Q: The target is the molybdopterin synthase sulfur carrier subunit from unclassified Gemmatimonadaceae.

Target sequence: MTPSVKHRVQLFASWSDTLGPEVEVELPAGARVADLLETLETQAKSKSITPLPRPSVALNQRYAKPDAVLAAGDEIAIIPPVAGG

Starting nanobody, numbered sequentially along the chain: QVQLQESGGGLVQPGGSLRLSCAASGRTDGIDAMSWFRQAPGKEREFVAVALWERNRTFYADSVQGRFTVSRDDAKNTVYLQMNSLKPEDTAVYYCAISFELGGGGSLSYWGQGTQVTVSA

Predicted structure:
Amino acid sequence: MTPSVKHRVQLFASWSDTLGPEVEVELPAGARVADLLETLETQAKSKSITPLPRPSVALNQRYAKPDAVLAAGDEIAIIPPVAGG
Amino acid sequence: QVQLQESGGGLVQPGGSLRLSCAASGRTDGIDAMSWFRQAPGKEREFVAVALWERNRTFYADSVQGRFTVSRDDAKNTVYLQMNSLKPEDTAVYYCAISFELGGGGSLSYWGQGTQVTVSA
Repeated sequence: MTPSVKHRVQLFASWSDTLGPEVEVELPAGARVADLLETLETQAKSKSITPLPRPSVALNQRYAKPDAVLAAGDEIAIIPPVAGG
Repeated sequence: QVQLQESGGGLVQPGGSLRLSCAASGRTDGIDAMSWFRQAPGKEREFVAVALWERNRTFYADSVQGRFTVSRDDAKNTVYLQMNSLKPEDTAVYYCAISFELGGGGSLSYWGQGTQVTVSA
């Protein structure tokens, strides 16, 4: 059985309006940014019919790629989309 | 409509510093984020830094974190990029952009025309 890690996630803009400014997400140890986003999108859809923009993720104030691994104690932020894709 | 004007670019030696400015005019109420991007010749435009209005949070690309700082002057409707410890690989045209969320999951962004930063011995 894979251990779980609780992550504190800071949210902004319409993500914050939907899920609040901070949420706790439990994921298996070794989970990646992409896994976090999938979980958050599922939670958001359960709370609102309004589509949310696809966000970016920062770990410890640095933008992170979808394959980055989440560590216990990371500062995680869901950032609204910025121009340039 | 919104207009953005970058300034502050130039030629600087490695290890030097520059401060870029991005002044916004027009309809600027409701801004969610102001950001900096850069594009070197032959490369894709890449994210540099963002300042969010909500809770005054700032975030950075890995390559510039610790060297660059974004700040705001709301009285002047201006965002700054303080660039310290510049390296030749920081050479690029730097663009300012502002972003607004739209309903329905979309967003709207406006871009400046860019300012050249050249880091060379």

A: Every structure and binding effect here is computed, and none is measured.

Q: The binder's Phe59, in CDR2, lies against the target's Phe12, Ala58, Gln61, Tyr63, Ala77 and Ile79. What does F59L do?

A: It is strongly disfavored by the calculation, which finds no reliable binding arrangement. Leucine is hydrophobic too, but probably cannot cover this broad patch as a flat aromatic ring does.

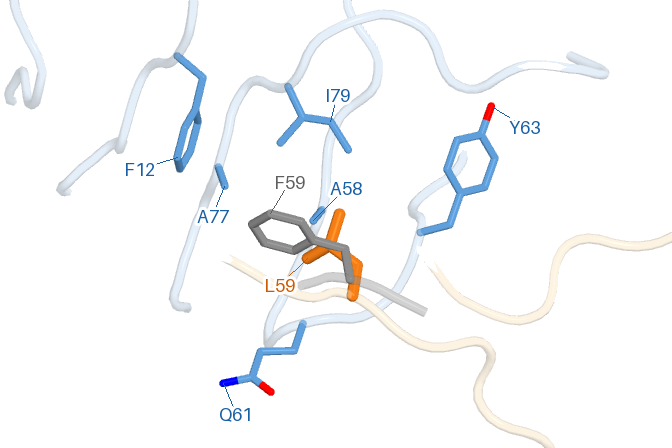
F59L beside the target's Phe12, Tyr63 and Ile79, with the old side chain gray, the new one orange and target residues blue. Dashes in these pictures mark polar contacts in a single prediction; a bond that most other predictions lack is treated as absent in the text.

Q: The binder's Leu108, in CDR3, has no lasting contact with the target. How does L108K fare?

A: It is predicted to be helpful and becomes the best design so far. Lysine makes no lasting contact either, so the interface doesn't explain the gain. A charged side chain may suit an exposed loop better.

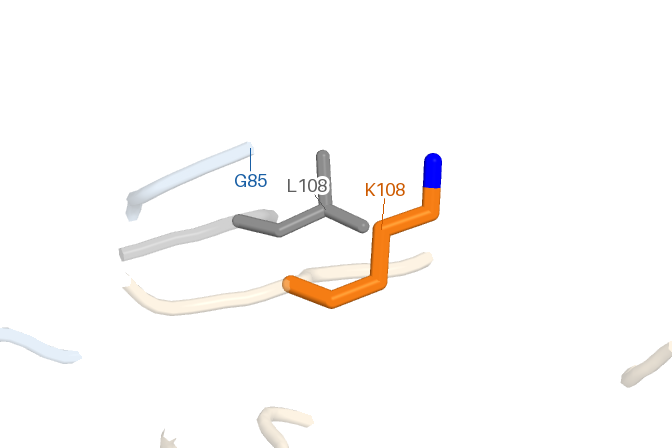
L108K with the target's Gly85.

Q: Trp53, in CDR2, also lacks a steady target contact. What about W53S?

A: The calculation finds it harmless but no better, so it isn't kept. Serine stays clear of the target too, suggesting that the large ring adds little there.

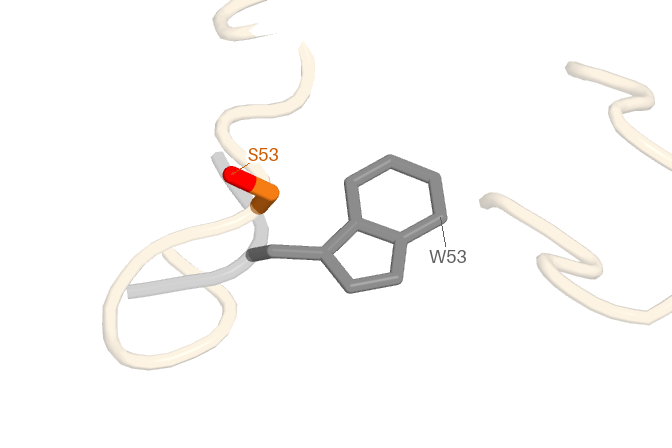
W53S, with no target residue near enough to draw.

Q: Ser35, in CDR1, touches the target's Val82. What happens with S35V?

A: This variant is disfavored. Valine still meets Val82, and binder residues 32 and 99 pick up the target's Pro80 and Pro81. However, the binder's Phe47, Phe59 and Gln65 lose the target's Val82, Tyr63 and Arg62, respectively. The branched side chain may shift how the target sits.

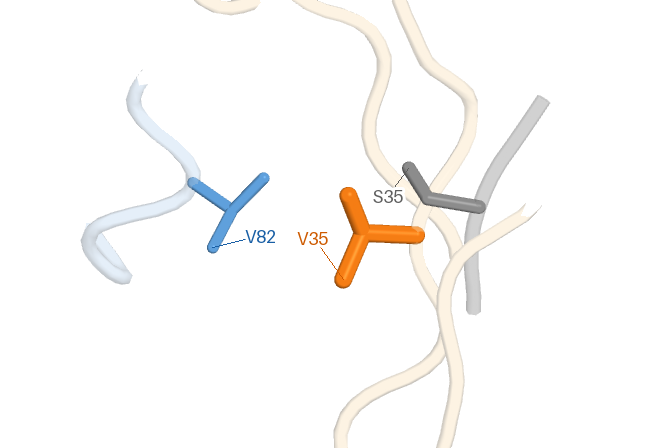
S35V next to the target's Val82.

Q: And S35D, replacing that same serine beside the target's Val82?

A: It is predicted to be harmful. Aspartate keeps Val82 and hydrogen-bonds to the backbone of the target's Ala83, with further contacts appearing elsewhere. Those gains don't explain the result, but burying a charge beside a hydrophobic residue could be costly. A small, neutral serine seems to fit better than either replacement.

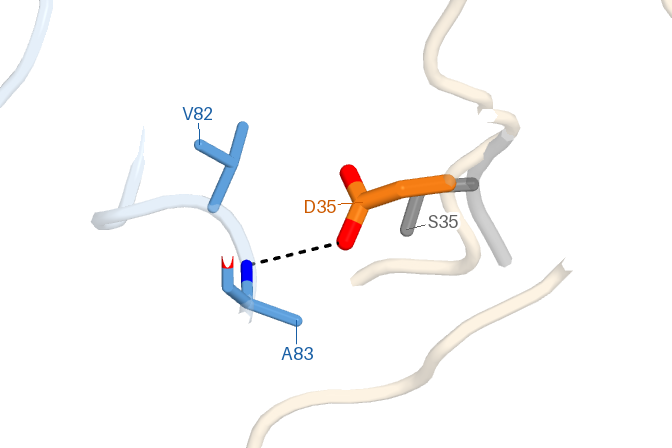
S35D with the target's Val82 and Ala83.

Q: Arg57, in CDR2, rests against the target's Phe12. How does R57M compare with the best design so far?

A: The calculation disfavors it. Methionine still touches Phe12, and the binder's Arg55 gains the target's Pro21, but the binder's Phe59 loses the target's Phe12 and Tyr63. The cost may come from unsettling that neighboring ring.

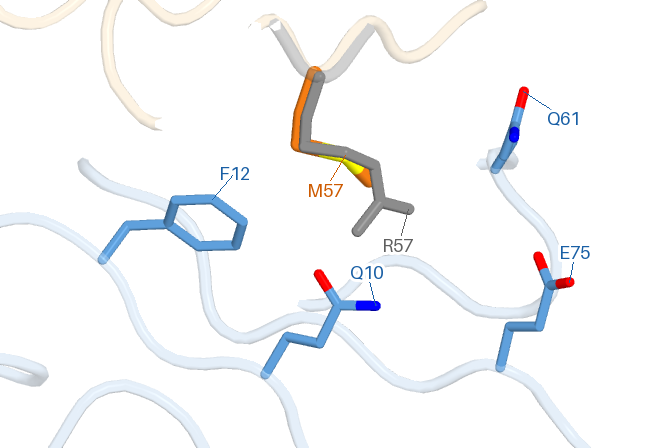
R57M among the target's Gln10, Phe12, Gln61 and Glu75.

Q: Arg55, also in CDR2, touches the target's Phe12 and hydrogen-bonds to the backbone of its Leu11 and Pro21. What does R55W do?

A: It is predicted to be neutral and isn't carried forward. Tryptophan lies against the target's Phe12 and Ala13 without arginine's hydrogen bonds. The binder's Glu54 loses both those residues, and its Phe59 loses Phe12. The broad ring's own packing may offset the losses.

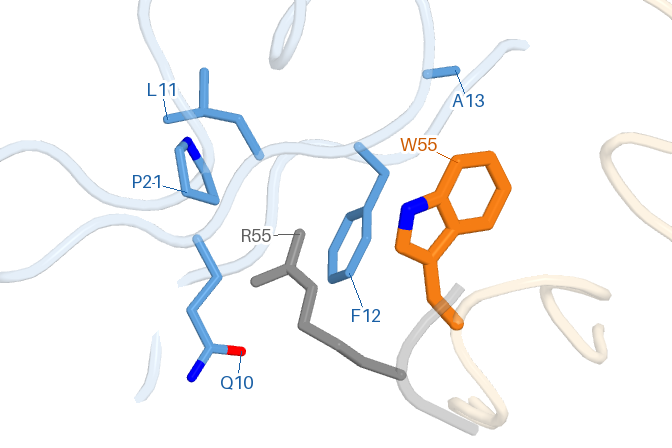
R55W near the target's Leu11, Phe12, Ala13 and Pro21.

Q: Leu52, in CDR2, sits against the target's Phe12 and Ile79. What about L52F?

A: The mutation comes out as harmful in the prediction. Phenylalanine keeps both contacts and reaches the target's Pro80. Despite other gains, the binder's Tyr60 loses its backbone hydrogen bond with the target's Tyr63. The extra bulk may pry that pairing apart.

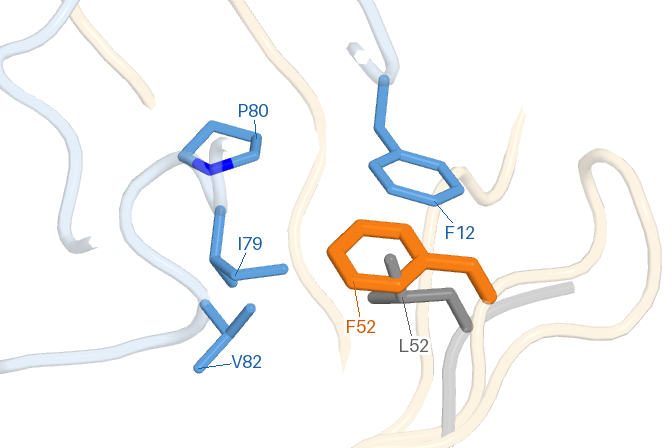
L52F with the target's Phe12, Ile79, Pro80 and Val82.

Q: Back to Phe59, on the patch around the target's Phe12, Tyr63 and Ile79. How does F59D fare?

A: It is predicted to be very harmful, leaving no dependable model of the complex. Aspartate removes the ring and brings a charge to a largely hydrophobic surface. Together with the leucine result, this suggests that the site needs both size and hydrophobicity.

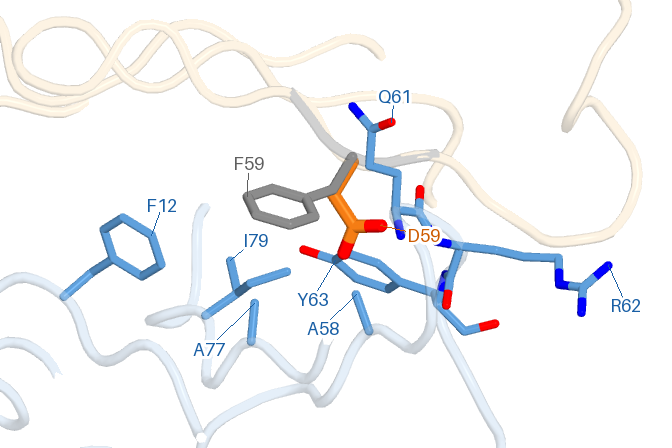
F59D laid onto the earlier design's pose, near the target's Phe12, Tyr63 and Ile79.

Q: What does R55T do to the arginine that touches the target's Phe12 and bonds to its Leu11 and Pro21?

A: The calculation disfavors this variant. Threonine keeps only Phe12. The binder's Glu54 loses the target's Phe12 and Ala13, and its Phe59 loses the target's Tyr63, although its Ser99 gains a bond to the target's Pro81. Threonine probably has neither arginine's reach nor tryptophan's compensating surface.

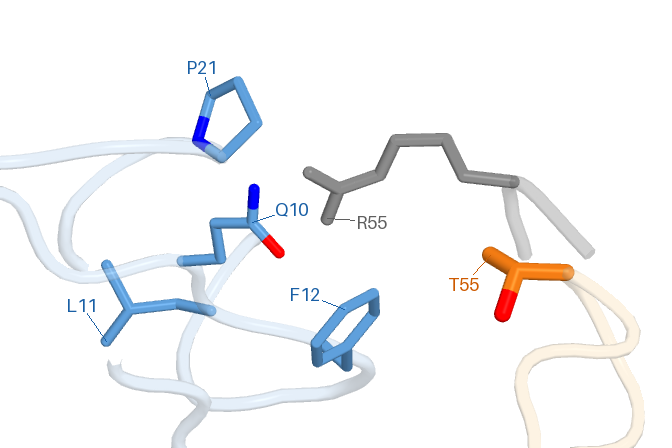
R55T with the target's Leu11, Phe12 and Pro21.

Q: Thr58, in CDR2, hydrogen-bonds through its backbone to the target's Gln61. What about T58L?

A: The predicted effect is harmless, with no gain, and threonine stays. Leucine only grazes Gln61, and the binder's Arg55 loses its bond to the target's Pro21. Neither bond seems essential here.

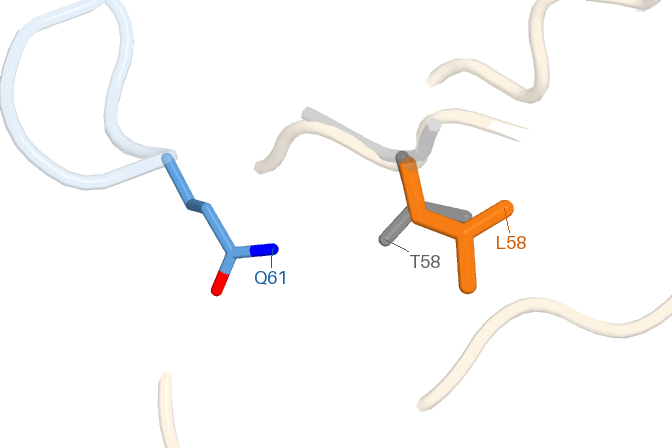
T58L beside the target's Gln61.

Q: Gly104, in CDR3, just brushes the target's Pro51. Does G104S change anything?

A: The calculation is indifferent, so glycine remains. Serine makes the same faint contact, suggesting room for a small side chain but little for it to grip.

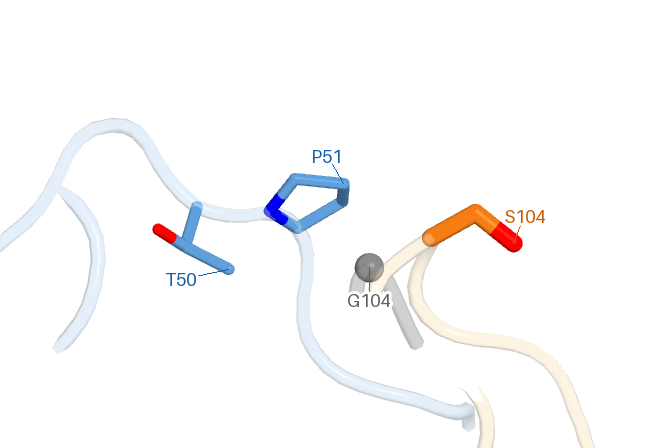
G104S near the target's Thr50 and Pro51.

Q: What happens with R57N, where the arginine leans on the target's Phe12?

A: It is predicted to be harmful. Asparagine retains that contact, but the binder's Phe59 loses Phe12, and its Tyr60 loses the backbone bond with the target's Tyr63. As with methionine, the damage seems to fall on neighboring residues.

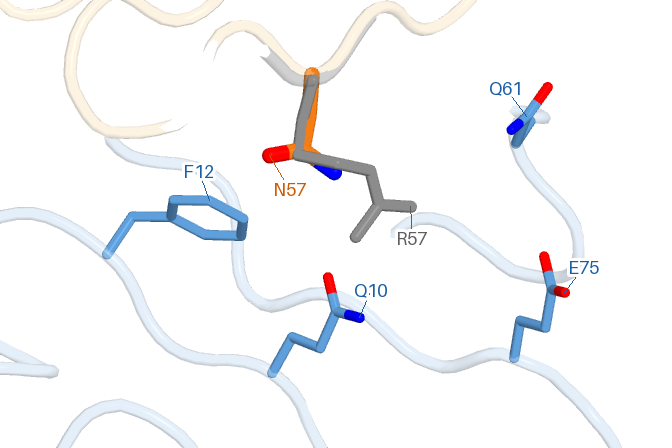
R57N among the target's Gln10, Phe12, Gln61 and Glu75.

Q: Ser107, in CDR3, lightly touches the target's Pro81 and Gly84. How does S107D fare?

A: The calculation strongly favors it, and it joins L108K in the best design so far. Aspartate has no steady target contact, but the loop's contacts change. The binder's Leu102 now meets the target's Ala13 and Val82, and the backbone of its Gly103 bonds to the target's Ser14, which its Glu101 releases. The benefit probably comes from a reshaped loop that brings leucine onto hydrophobic surface.

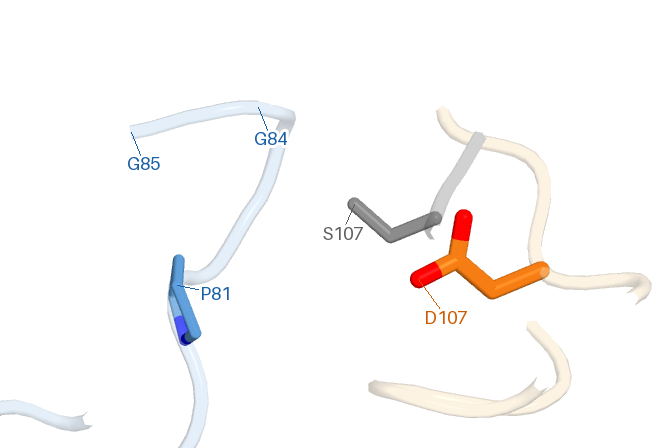
S107D with the target's Pro81, Gly84 and Gly85.

Q: Trp53 still has no lasting target contact. What does W53S do in this design?

A: Here it is predicted to be helpful, and it is kept. Serine makes no lasting contact, yet the binder's Val50 gains the target's Val82, its Gly103 trades the target's Ser14 for a backbone pairing with Pro81, and its Ser109 bonds to the target's Gly84 backbone. The binder's Ser99 loses a bond to the target's Ala83. Since this mutation was neutral before S107D, removing the ring may help the altered CDR3 settle.

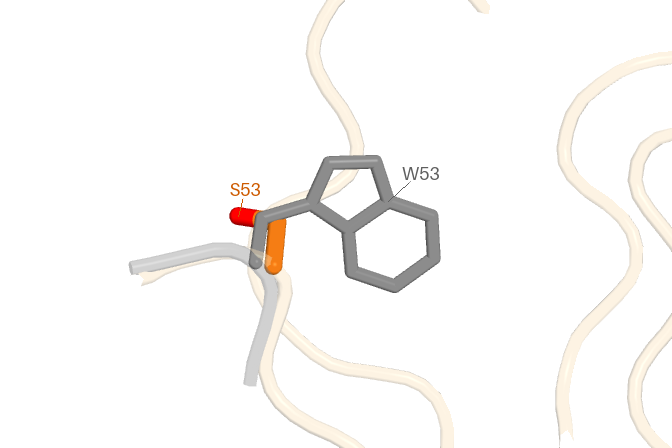
W53S in the design carrying S107D, with no target residue close enough to show.

Q: Arg57 now hydrogen-bonds to the target's Gln10 as well as touching its Phe12. What about R57S?

A: It is harmless by the calculation, but no improvement, so arginine stays. Serine keeps Phe12 and gives up Gln10, with nothing lost elsewhere. Arginine therefore seems dispensable here. Methionine and asparagine were tried in an earlier design, so the difference could reflect either the side chain or its surroundings.

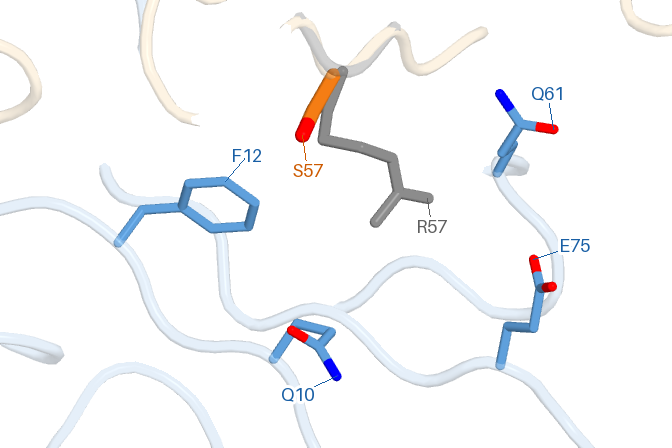
R57S among the target's Gln10, Phe12, Gln61 and Glu75.

Q: Arg55 still touches the target's Phe12 and bonds to the backbone of its Leu11 and Pro21. What does R55F do?

A: It is heavily disfavored, and no trustworthy binding arrangement emerges. Phenylalanine cannot donate those hydrogen bonds. Tryptophan also lost them and was tolerated, though, so its larger ring or the earlier design may have compensated. The contacts don't settle which.

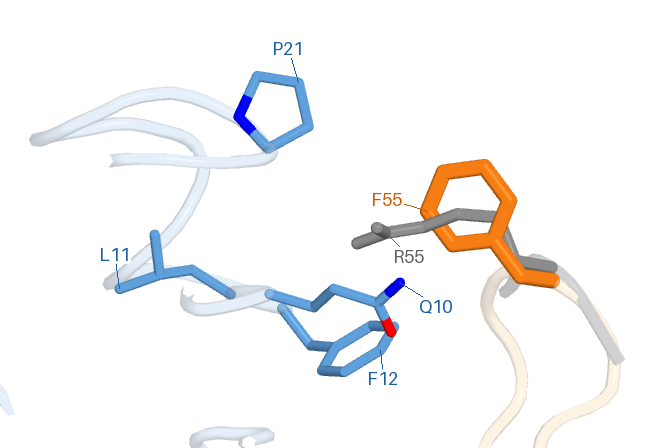
R55F near the target's Leu11, Phe12 and Pro21.

Q: Which design is best overall?

A: The one carrying W53S/S107D/L108K. It is predicted to bind far better than the start, with a confidently modelled interface, although none of the new side chains steadily touches the target.

Final sequence: QVQLQESGGGLVQPGGSLRLSCAASGRTDGIDAMSWFRQAPGKEREFVAVALSERNRTFYADSVQGRFTVSRDDAKNTVYLQMNSLKPEDTAVYYCAISFELGGGGDKSYWGQGTQVTVSA

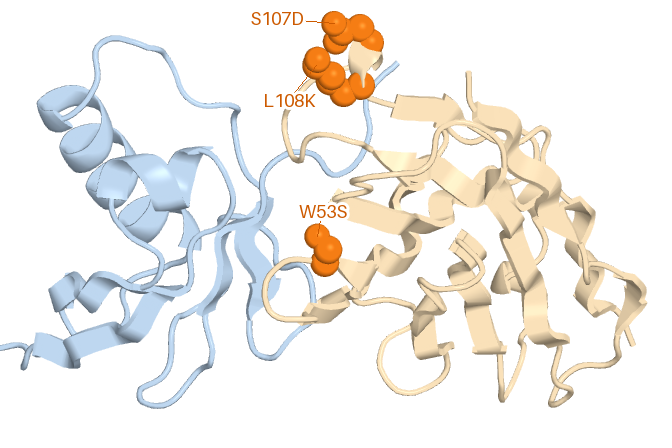
The whole final complex, with the target pale blue, the binder pale orange and the side chains changed by W53S/S107D/L108K as orange spheres.

Q: What does this target want from a binder?

A: The predictions favor phenylalanine at binder position 59, covering the patch around the target's Phe12, Tyr63 and Ile79, with the binder's Tyr60 paired to the backbone of the target's Gln61 and Tyr63. They favor a moderately sized leucine at 52, a small neutral serine at 35, and arginine at 55 to reach the target's backbone, though tryptophan is tolerated there in an earlier design. Position 57 takes arginine or, in the final design, serine.

In the model, the binder's Phe37, Phe47, Val50, Leu102 and Trp111 supply hydrophobic contacts along the target's tail, from Pro80 to Gly84, while the binder's Asp62 forms a salt bridge with the target's Arg62. Away from direct contact, the calculation favors lysine at 108, aspartate at 107 and, with those present, serine at 53.

It disfavors leucine or aspartate at 59, phenylalanine at 52, valine or aspartate at 35, threonine or phenylalanine at 55, and methionine or asparagine at 57. Extra contacts alone do not assure better predicted binding, especially when they disturb the binder's Phe59 or Tyr60.